# Designing a nanobody against PqqD

The target is PqqD, coenzyme PQQ synthesis protein D, from Lachnobacterium bovis. Its site combines helices, strands and loops, with hydrophobic side chains lying among charged ones.

Target sequence: MFKKHKSSFNYVDYIPSHNPKYKWDKKEKDSNELVTIYIERKNLSDKFAQRFFKKPKVTNVDLDKFGSFVWLKVDGKKTIYEIGKEIKKEYGESVEPLYERLATFIEILRKNQFVKLEKSIKN

The binder is a nanobody (VHH) of 117 residues, numbered sequentially along the chain rather than by an antibody scheme.

Starting binder sequence: EVQLVESGGGLVQPGGSLRLSCAASGGTSPYDTMGWFRQAPGKEREFVAAIIMDFGIRAYADSVKGRFTISADNSKNTAYLQMNSLKPEDTAVYYCAKSELYGDFDWGQGTLVTVSS

Predicted structure:
Amino acid sequence: MFKKHKSSFNYVDYIPSHNPKYKWDKKEKDSNELVTIYIERKNLSDKFAQRFFKKPKVTNVDLDKFGSFVWLKVDGKKTIYEIGKEIKKEYGESVEPLYERLATFIEILRKNQFVKLEKSIKN
Amino acid sequence: EVQLVESGGGLVQPGGSLRLSCAASGGTSPYDTMGWFRQAPGKEREFVAAIIMDFGIRAYADSVKGRFTISADNSKNTAYLQMNSLKPEDTAVYYCAKSELYGDFDWGQGTLVTVSS
């Protein structure tokens, strides 16, 4: 049972986008695209980065198959809900409980400043 | 209270391999972070590698990328650090660390790794 974000209905309406502060690339391996995010020392300014990455020159953050798929669907246009529908289409039941996992993963990315969230409200 | 049970250190020749293990007593959440820091004599403790248990987000210091691999077995609440192609500069006390998402670190007692011919 996940105990994070009890009010996740608002959360899935947010639109994530990559923080351009962090460079990243992807490489194909075994028919999967795997993402690496690069953290340089000049980008380590918040409490989260200081807890894990104190004084490294560069830190390499590797995402697994699921995380890479999610990262690549983040485009500043789709809501978390819409990204979830794409995950369900690709992975089926193997990812359940889908939206709890997705929301938690996005929150991890947000807290580490790898993504930013904006509301989907037009005005 | 969480206790971290560490194993796997020792003496190894340059180019050799070691595998460190760290089991968290008292349970873990899939979203917890486990990893290793190391401290060589006269130096500050430095980050080595970390994994977010269920999401497979792995982070490595640049100095160990490609040589060290961190992994996890969530059913055993255990993280592993496979250290290959060891160099004398990898000699240090390796401390297992565990943190809830954005919580304080719990630390292991440390395991000495010595890389010397």

At the start, the binder's CDR2 loop rests against target L63, F105 and I108. The backbones of binder R58 and Y60 hydrogen-bond to those of target D62 and N60, along a strand. Binder framework residues cover target F52 and F53, while CDR3 reaches target R51 and K111.

All structures and outcomes here come from computational prediction, not from laboratory measurement. Each variant is built on the current lead, the best design up to that point, and compared with it. Substitutions always refer to the binder.

## 1. G56N

What happens when G56 in CDR2 becomes asparagine?

Prediction: The modelled interaction gets stronger. Glycine only grazes target D62, L63 and D64, whereas asparagine settles against D64. A small, neutral, polar side chain plausibly suits this acidic loop, adding contact without adding charge. G56N enters the current lead.

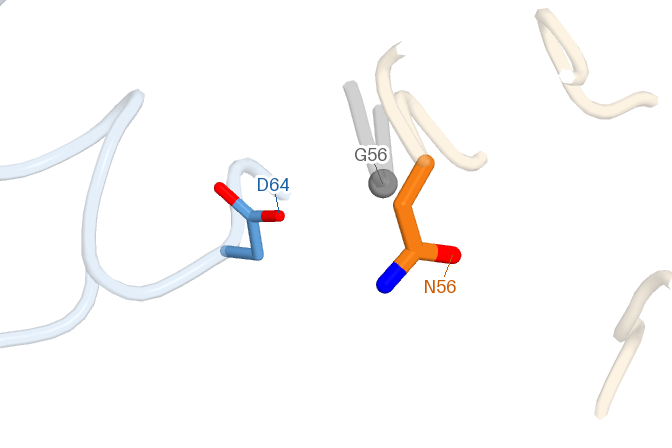
G56N beside target D64, with the old side chain in gray, the new one in orange and target residues in blue, as in every close-up. Only one of the repeated predictions is pictured each time, with dashes for its possible hydrogen bonds; the text goes by what most predictions agree on, which may be fewer bonds.

## 2. Y102G

How does the design respond to Y102G in CDR3?

Prediction: The substitution is expected to hurt. Tyrosine lies against target K111, and glycine keeps no consistent contact. An aromatic ring is a good partner for lysine's long side chain, so losing that pairing is a likely cause. Y102 stays.

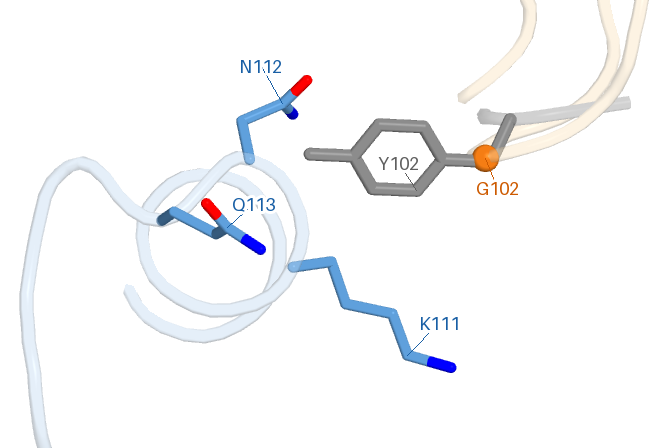
Y102G with target K111, N112 and Q113.

## 3. L101E

What follows from swapping leucine for glutamate at position 101 of CDR3?

Prediction: L101E is expected to help. Leucine touches target K111 but cannot complement its positive charge. Glutamate forms a salt bridge with it, which probably explains the gain. The current lead now carries G56N/L101E.

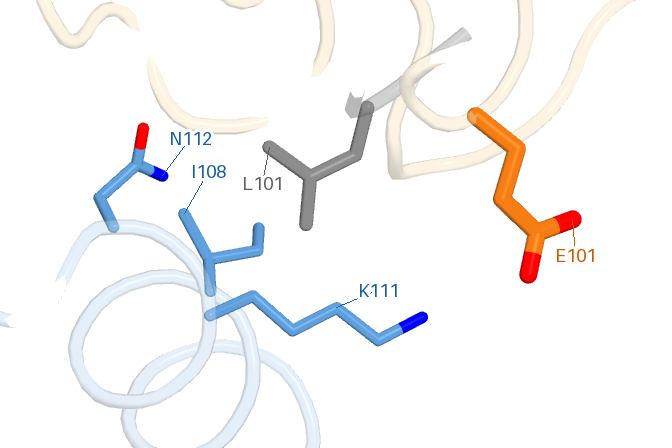
L101E with target I108, K111 and N112.

## 4. F105L

What is the effect of F105L, a change from aromatic to aliphatic in CDR3?

Prediction: The modelled interaction weakens. In the current lead, binder F105 only brushes target F52, while leucine makes fuller contact with it. The contacts therefore do not explain the loss. The ring might support the shape of its own loop, and it is retained.

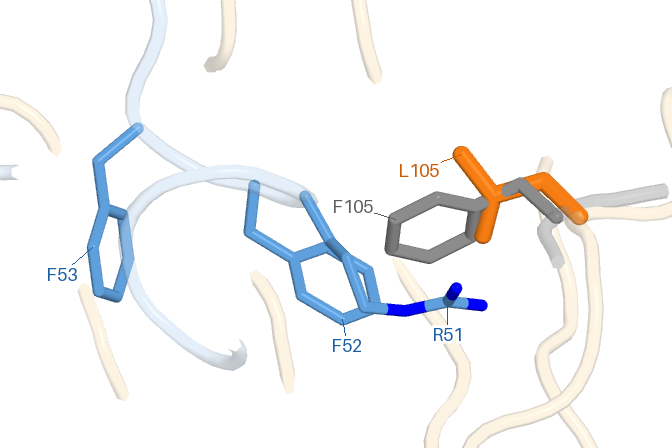
F105L with target R51, F52 and F53.

## 5. T33I/Y102G

How does T33I in CDR1 fare together with Y102G in CDR3?

Prediction: The pair is expected to hurt. Binder T33 has no consistent contact in the current lead, and isoleucine reaches target F48. Meanwhile, Y102 gives up its contact with target K111 and a hydrogen bond to N112, leaving a glycine that merely skims F48. The result agrees with variant 2, but the effect of T33I alone is unknown. Neither substitution is kept.

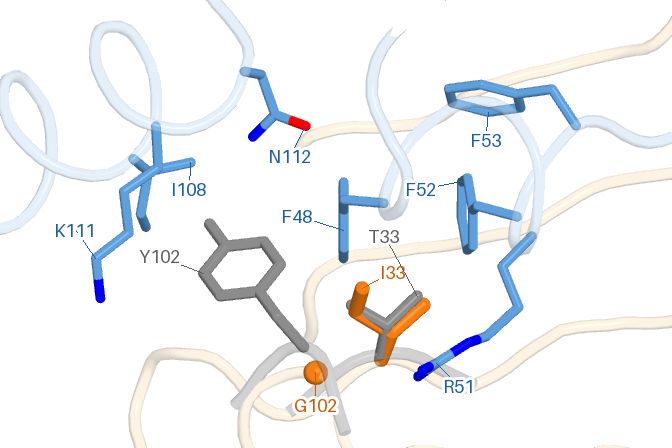
T33I/Y102G amid target residues including F48, F52, K111 and N112.

## 6. Y102G/G103S

What if neighbouring CDR3 positions change together, as Y102G/G103S?

Prediction: A weaker modelled interaction results. The contacts of Y102 with target K111 and N112 disappear, and position 103 has no lasting partner as either glycine or serine. Serine appears to offer nothing in place of the missing ring, so the current lead stands.

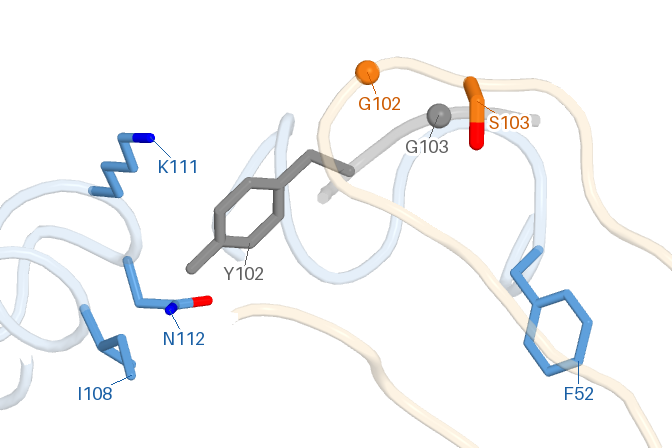
Y102G/G103S with target F52, I108, K111 and N112.

## 7. Y31W

What does the larger ring of Y31W do in CDR1?

Prediction: The modelled interaction gets much weaker. Tyrosine rests against target E107 and I108, and tryptophan keeps both while also reaching K111. These contacts do not account for so large a loss. The bulkier ring may fit awkwardly against the helix, but that is conjecture. Y31 remains.

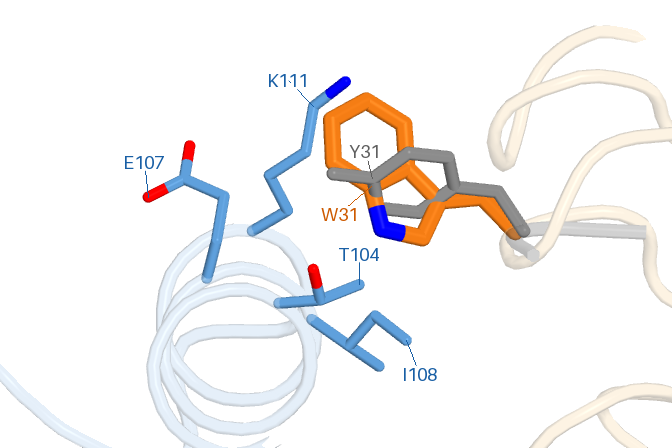
Y31W with target T104, E107, I108 and K111.

## 8. F55Y/A59F

How does CDR2 respond to F55Y/A59F?

Prediction: This combination is expected to help greatly. Binder A59 makes only glancing contact with target T59, N60 and V61. Phenylalanine in its place nestles against target I39, F52, T59 and V61, a largely hydrophobic patch suited to a nonpolar ring. At position 55, tyrosine keeps phenylalanine's contacts with target T104, F105 and I108 but loses the one with R101. Binder framework residue E46 also comes to touch target K55.

This variant alone cannot divide the credit between the substitutions. Both join G56N/L101E in the current lead.

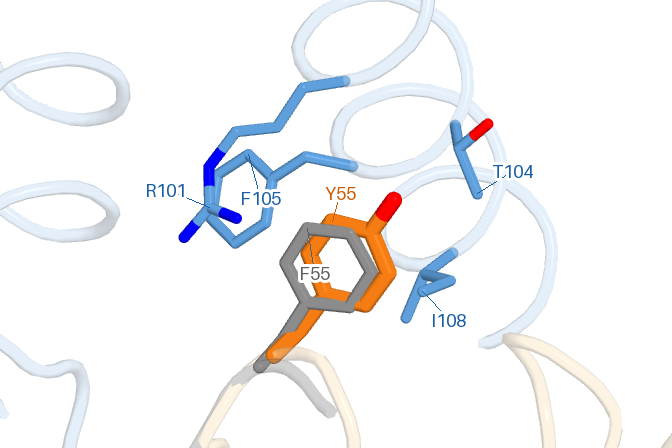
The F55Y substitution with target R101, T104, F105 and I108.

## 9. Y55F

What happens when Y55F returns this CDR2 position to its starting residue?

Prediction: The modelled interaction is essentially unchanged. Phenylalanine holds target T104, F105 and I108 and regains R101, while binder F59 picks up target F53. The hydroxyl thus seems dispensable. Because F59 is still present, this comparison points to A59F as the source of the gain in variant 8. The current lead keeps Y55.

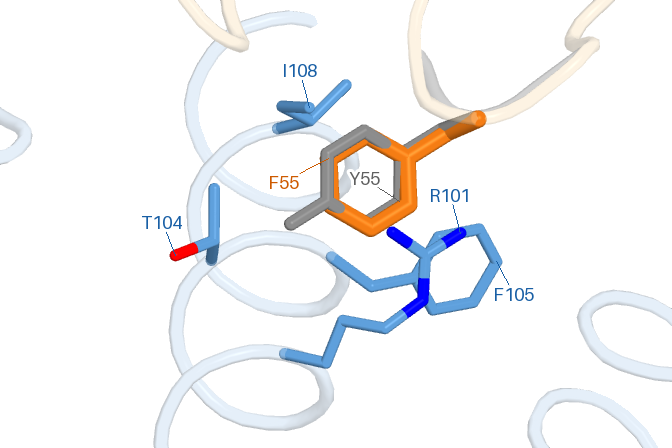
Y55F with target R101, T104, F105 and I108.

## 10. I57V/S99Y

What comes of pairing I57V in CDR2 with S99Y in CDR3?

Prediction: The modelled interaction becomes far weaker. In the current lead, binder I57 sits against target L63 and F105, and S99 only grazes target R51. The variant cannot be placed reliably on the target, so its contacts are unknown. Valine might underfill a hydrophobic spot, or tyrosine might crowd the interface, and the two effects cannot be separated. Both substitutions are dropped.

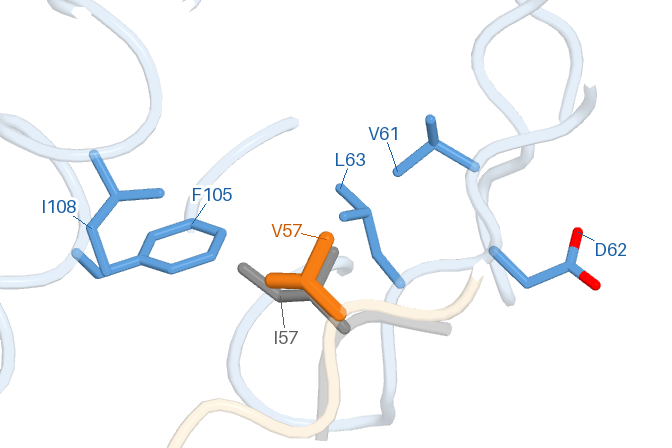
The I57V substitution with target V61, D62, L63, F105 and I108.

## 11. I57F

How does phenylalanine fare at position 57 of CDR2?

Prediction: I57F is expected to hurt badly. Isoleucine's fit against target L63 and F105 gives way to a complex with no dependable arrangement. Both side chains are hydrophobic, which suggests that size and shape matter here: a broad, rigid ring may not fit where a branched chain does. I57 is retained.

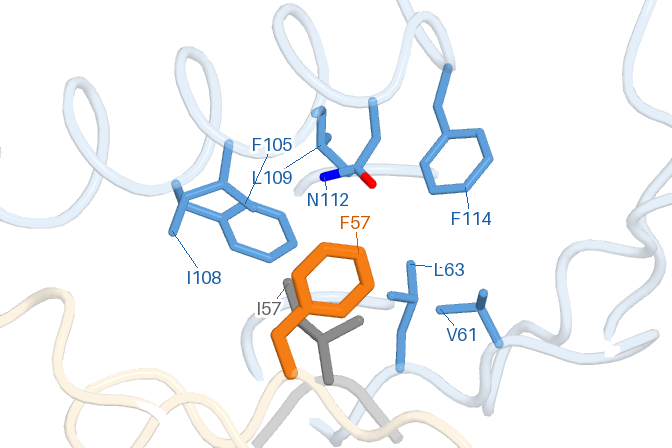
I57F amid target residues including V61, L63, F105 and I108.

## 12. I57N

What about a polar residue at the same position, I57N?

Prediction: Here too the modelled interaction is much weaker, and the binder's placement is uncertain. Asparagine is nearer to isoleucine in size, but its amide is a poor match for nonpolar target L63 and F105. Together with I57F, this suggests that the position needs both hydrophobic character and a suitable shape. The current lead is unchanged.

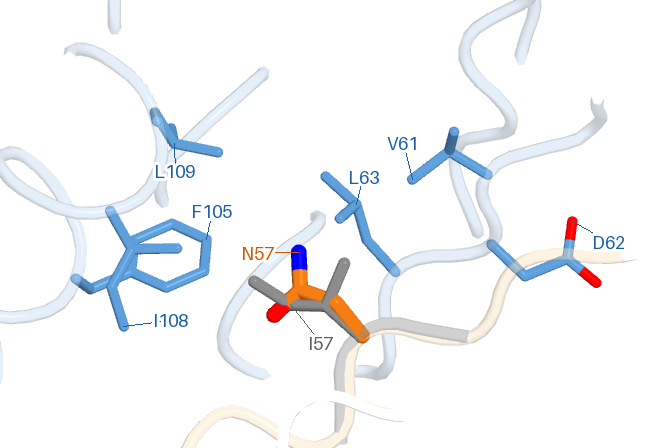
I57N, overlaid on the earlier design's pose, with target residues including V61, L63, F105 and I108.

## 13. R58K

What does exchanging one basic residue for another, R58K, do in CDR2?

Prediction: The substitution is expected to make little difference. Either residue forms a backbone-to-backbone hydrogen bond with target D62, which probably explains the tolerance, since that bond does not use the side chain. Binder E46 loses its contact with target K55 at no evident cost. R58 stays.

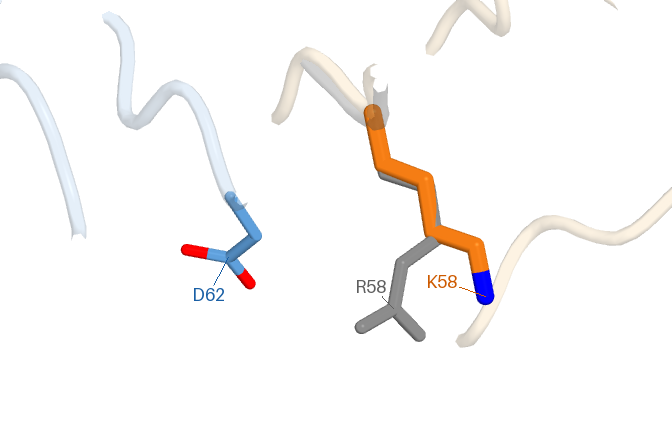
R58K beside target D62.

## 14. F59L

How does the design respond when F59 in CDR2 becomes leucine?

Prediction: A large loss appears in the modelled interaction. Phenylalanine spans target I39, F52, T59 and V61, whereas the leucine variant finds no well-defined position on the target. With both alanine and leucine faring poorly, the patch seems to need the reach or flat face of a ring. F59 is kept.

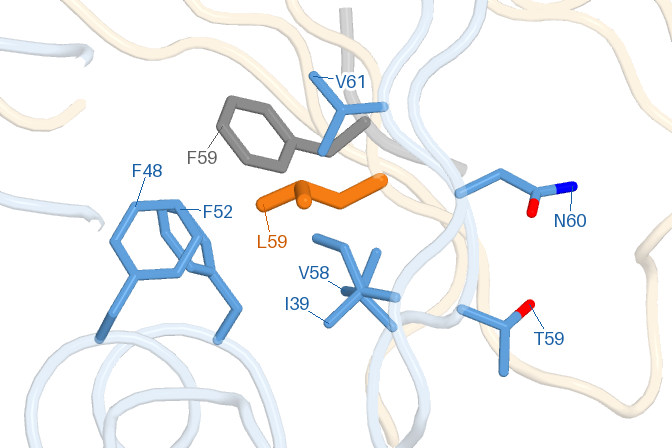
F59L amid target residues including I39, F52, T59 and V61.

## 15. Y55N/Y102D

What follows from Y55N in CDR2 combined with Y102D in CDR3?

Prediction: The pair is expected to hurt severely. It removes the ring lying on target T104, F105 and I108 as well as the ring beside K111 and N112, and no trustworthy complex emerges. Aspartate could in principle pair with K111, but small polar residues probably cannot replace so much aromatic surface. The share of each substitution is unknown, and neither is adopted.

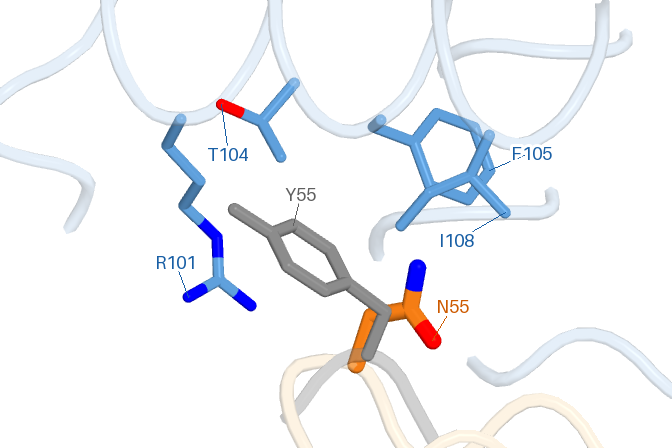
The Y55N substitution, overlaid on the earlier design's pose, with target R101, T104, F105 and I108.

## 16. N56E

What is the effect of N56E, which adds a charge to CDR2?

Prediction: The modelled interaction gets weaker. Neutral asparagine rests against target D64, while glutamate brings a negative charge close to that aspartate, making repulsion the likely cause. Contacts gained elsewhere do not make up for the loss: binder E44 forms a salt bridge with target K55, binder F59 touches target F53, and binder Y60 touches target D62. N56 remains.

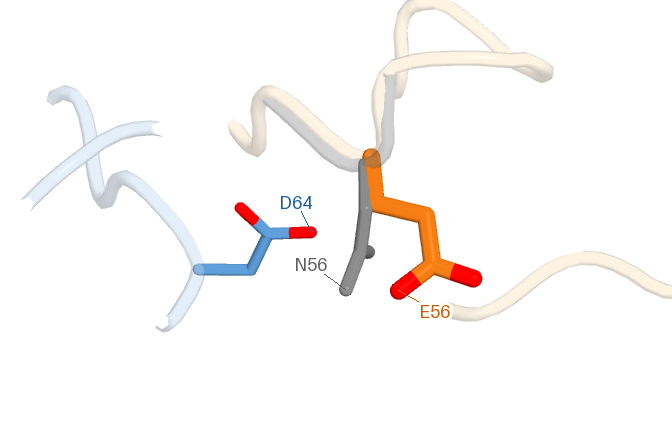
N56E beside target D64.

## 17. Y55L/Y102F

How does Y55L in CDR2 fare alongside Y102F in CDR3?

Prediction: The modelled interaction weakens sharply. In the current lead, Y55 covers target T104, F105 and I108, and Y102 engages K111 and N112. The variant's placement is too uncertain to show what survives. It loses a ring at one position and a hydroxyl at the other, and this result alone cannot say which matters. The current lead stands.

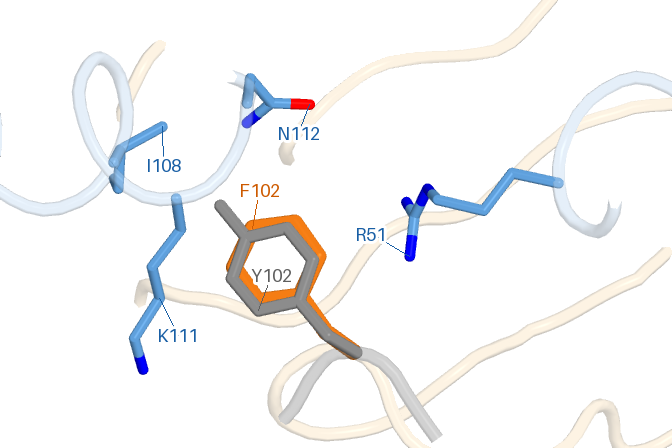
The Y102F substitution, overlaid on the earlier design's pose, with target R51, I108, K111 and N112.

## 18. Y102F

What does Y102F do on its own in CDR3?

Prediction: The modelled interaction stays about level. Phenylalanine loses the hydrogen bond to target N112, but keeps the contact with K111 and also meets F48. The ring therefore seems more important than the hydroxyl. This also implicates Y55L in the loss seen in variant 17, suggesting that leucine cannot stand in for a ring at position 55. Y102 is retained.

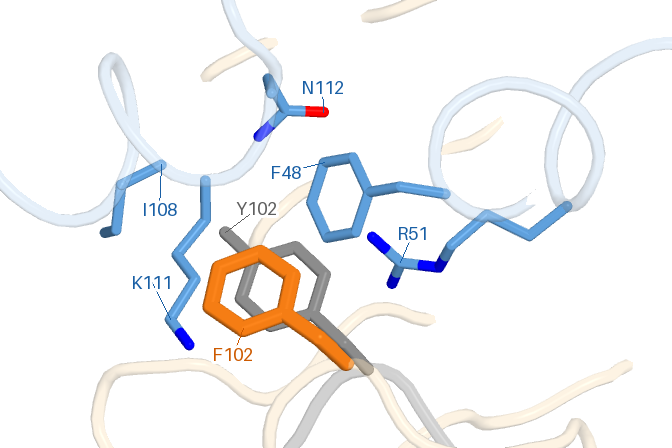
Y102F with target F48, R51, I108, K111 and N112.

## What the predictions favor

The best design overall is the one from variant 8, carrying F55Y/G56N/A59F/L101E. Its predicted interaction is far stronger than that of the starting design, and its interface is modelled with confidence.

Final binder sequence: EVQLVESGGGLVQPGGSLRLSCAASGGTSPYDTMGWFRQAPGKEREFVAAIIMDYNIRFYADSVKGRFTISADNSKNTAYLQMNSLKPEDTAVYYCAKSEEYGDFDWGQGTLVTVSS

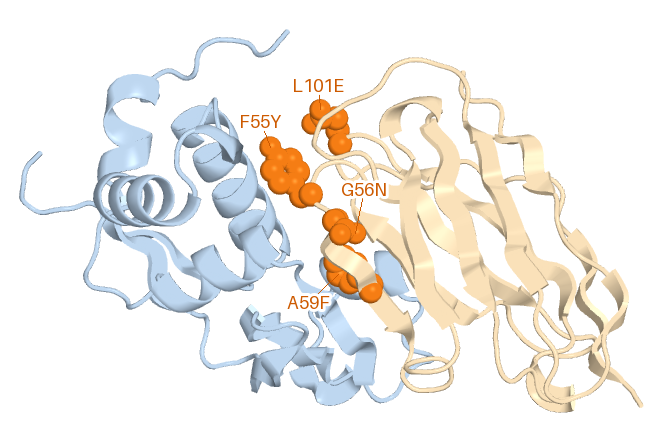
The whole final complex, with the target in pale blue, the binder in pale orange and the side chains that differ from the start as orange spheres.

The predictions favor a binder whose CDR2 carries the core of the interface. That means phenylalanine at position 59 against target I39, F52, T59 and V61, isoleucine at 57 against target L63 and F105, and either tyrosine or phenylalanine at 55 against target T104, F105 and I108. Alongside them, binder residues 58, 60 and 62 form backbone hydrogen bonds with a target strand, and position 58 accepts arginine or lysine.

Around this core, the models prefer neutral asparagine at 56 beside target D64, tyrosine at 31 against the helix bearing E107 and I108, and an aromatic ring at 102 beside target K111. Glutamate at 101 is also favored over leucine, although its salt bridge to K111 is not among the final model's contacts.

The choices predicted to hurt are a negative charge near target D64, phenylalanine or asparagine at binder position 57, alanine or leucine at 59, glycine at 102 and, by inference, leucine at 55. Tryptophan at 31 and leucine at 105 are also disfavored even though both add contact, so touching more of this target does not by itself make a better predicted binder.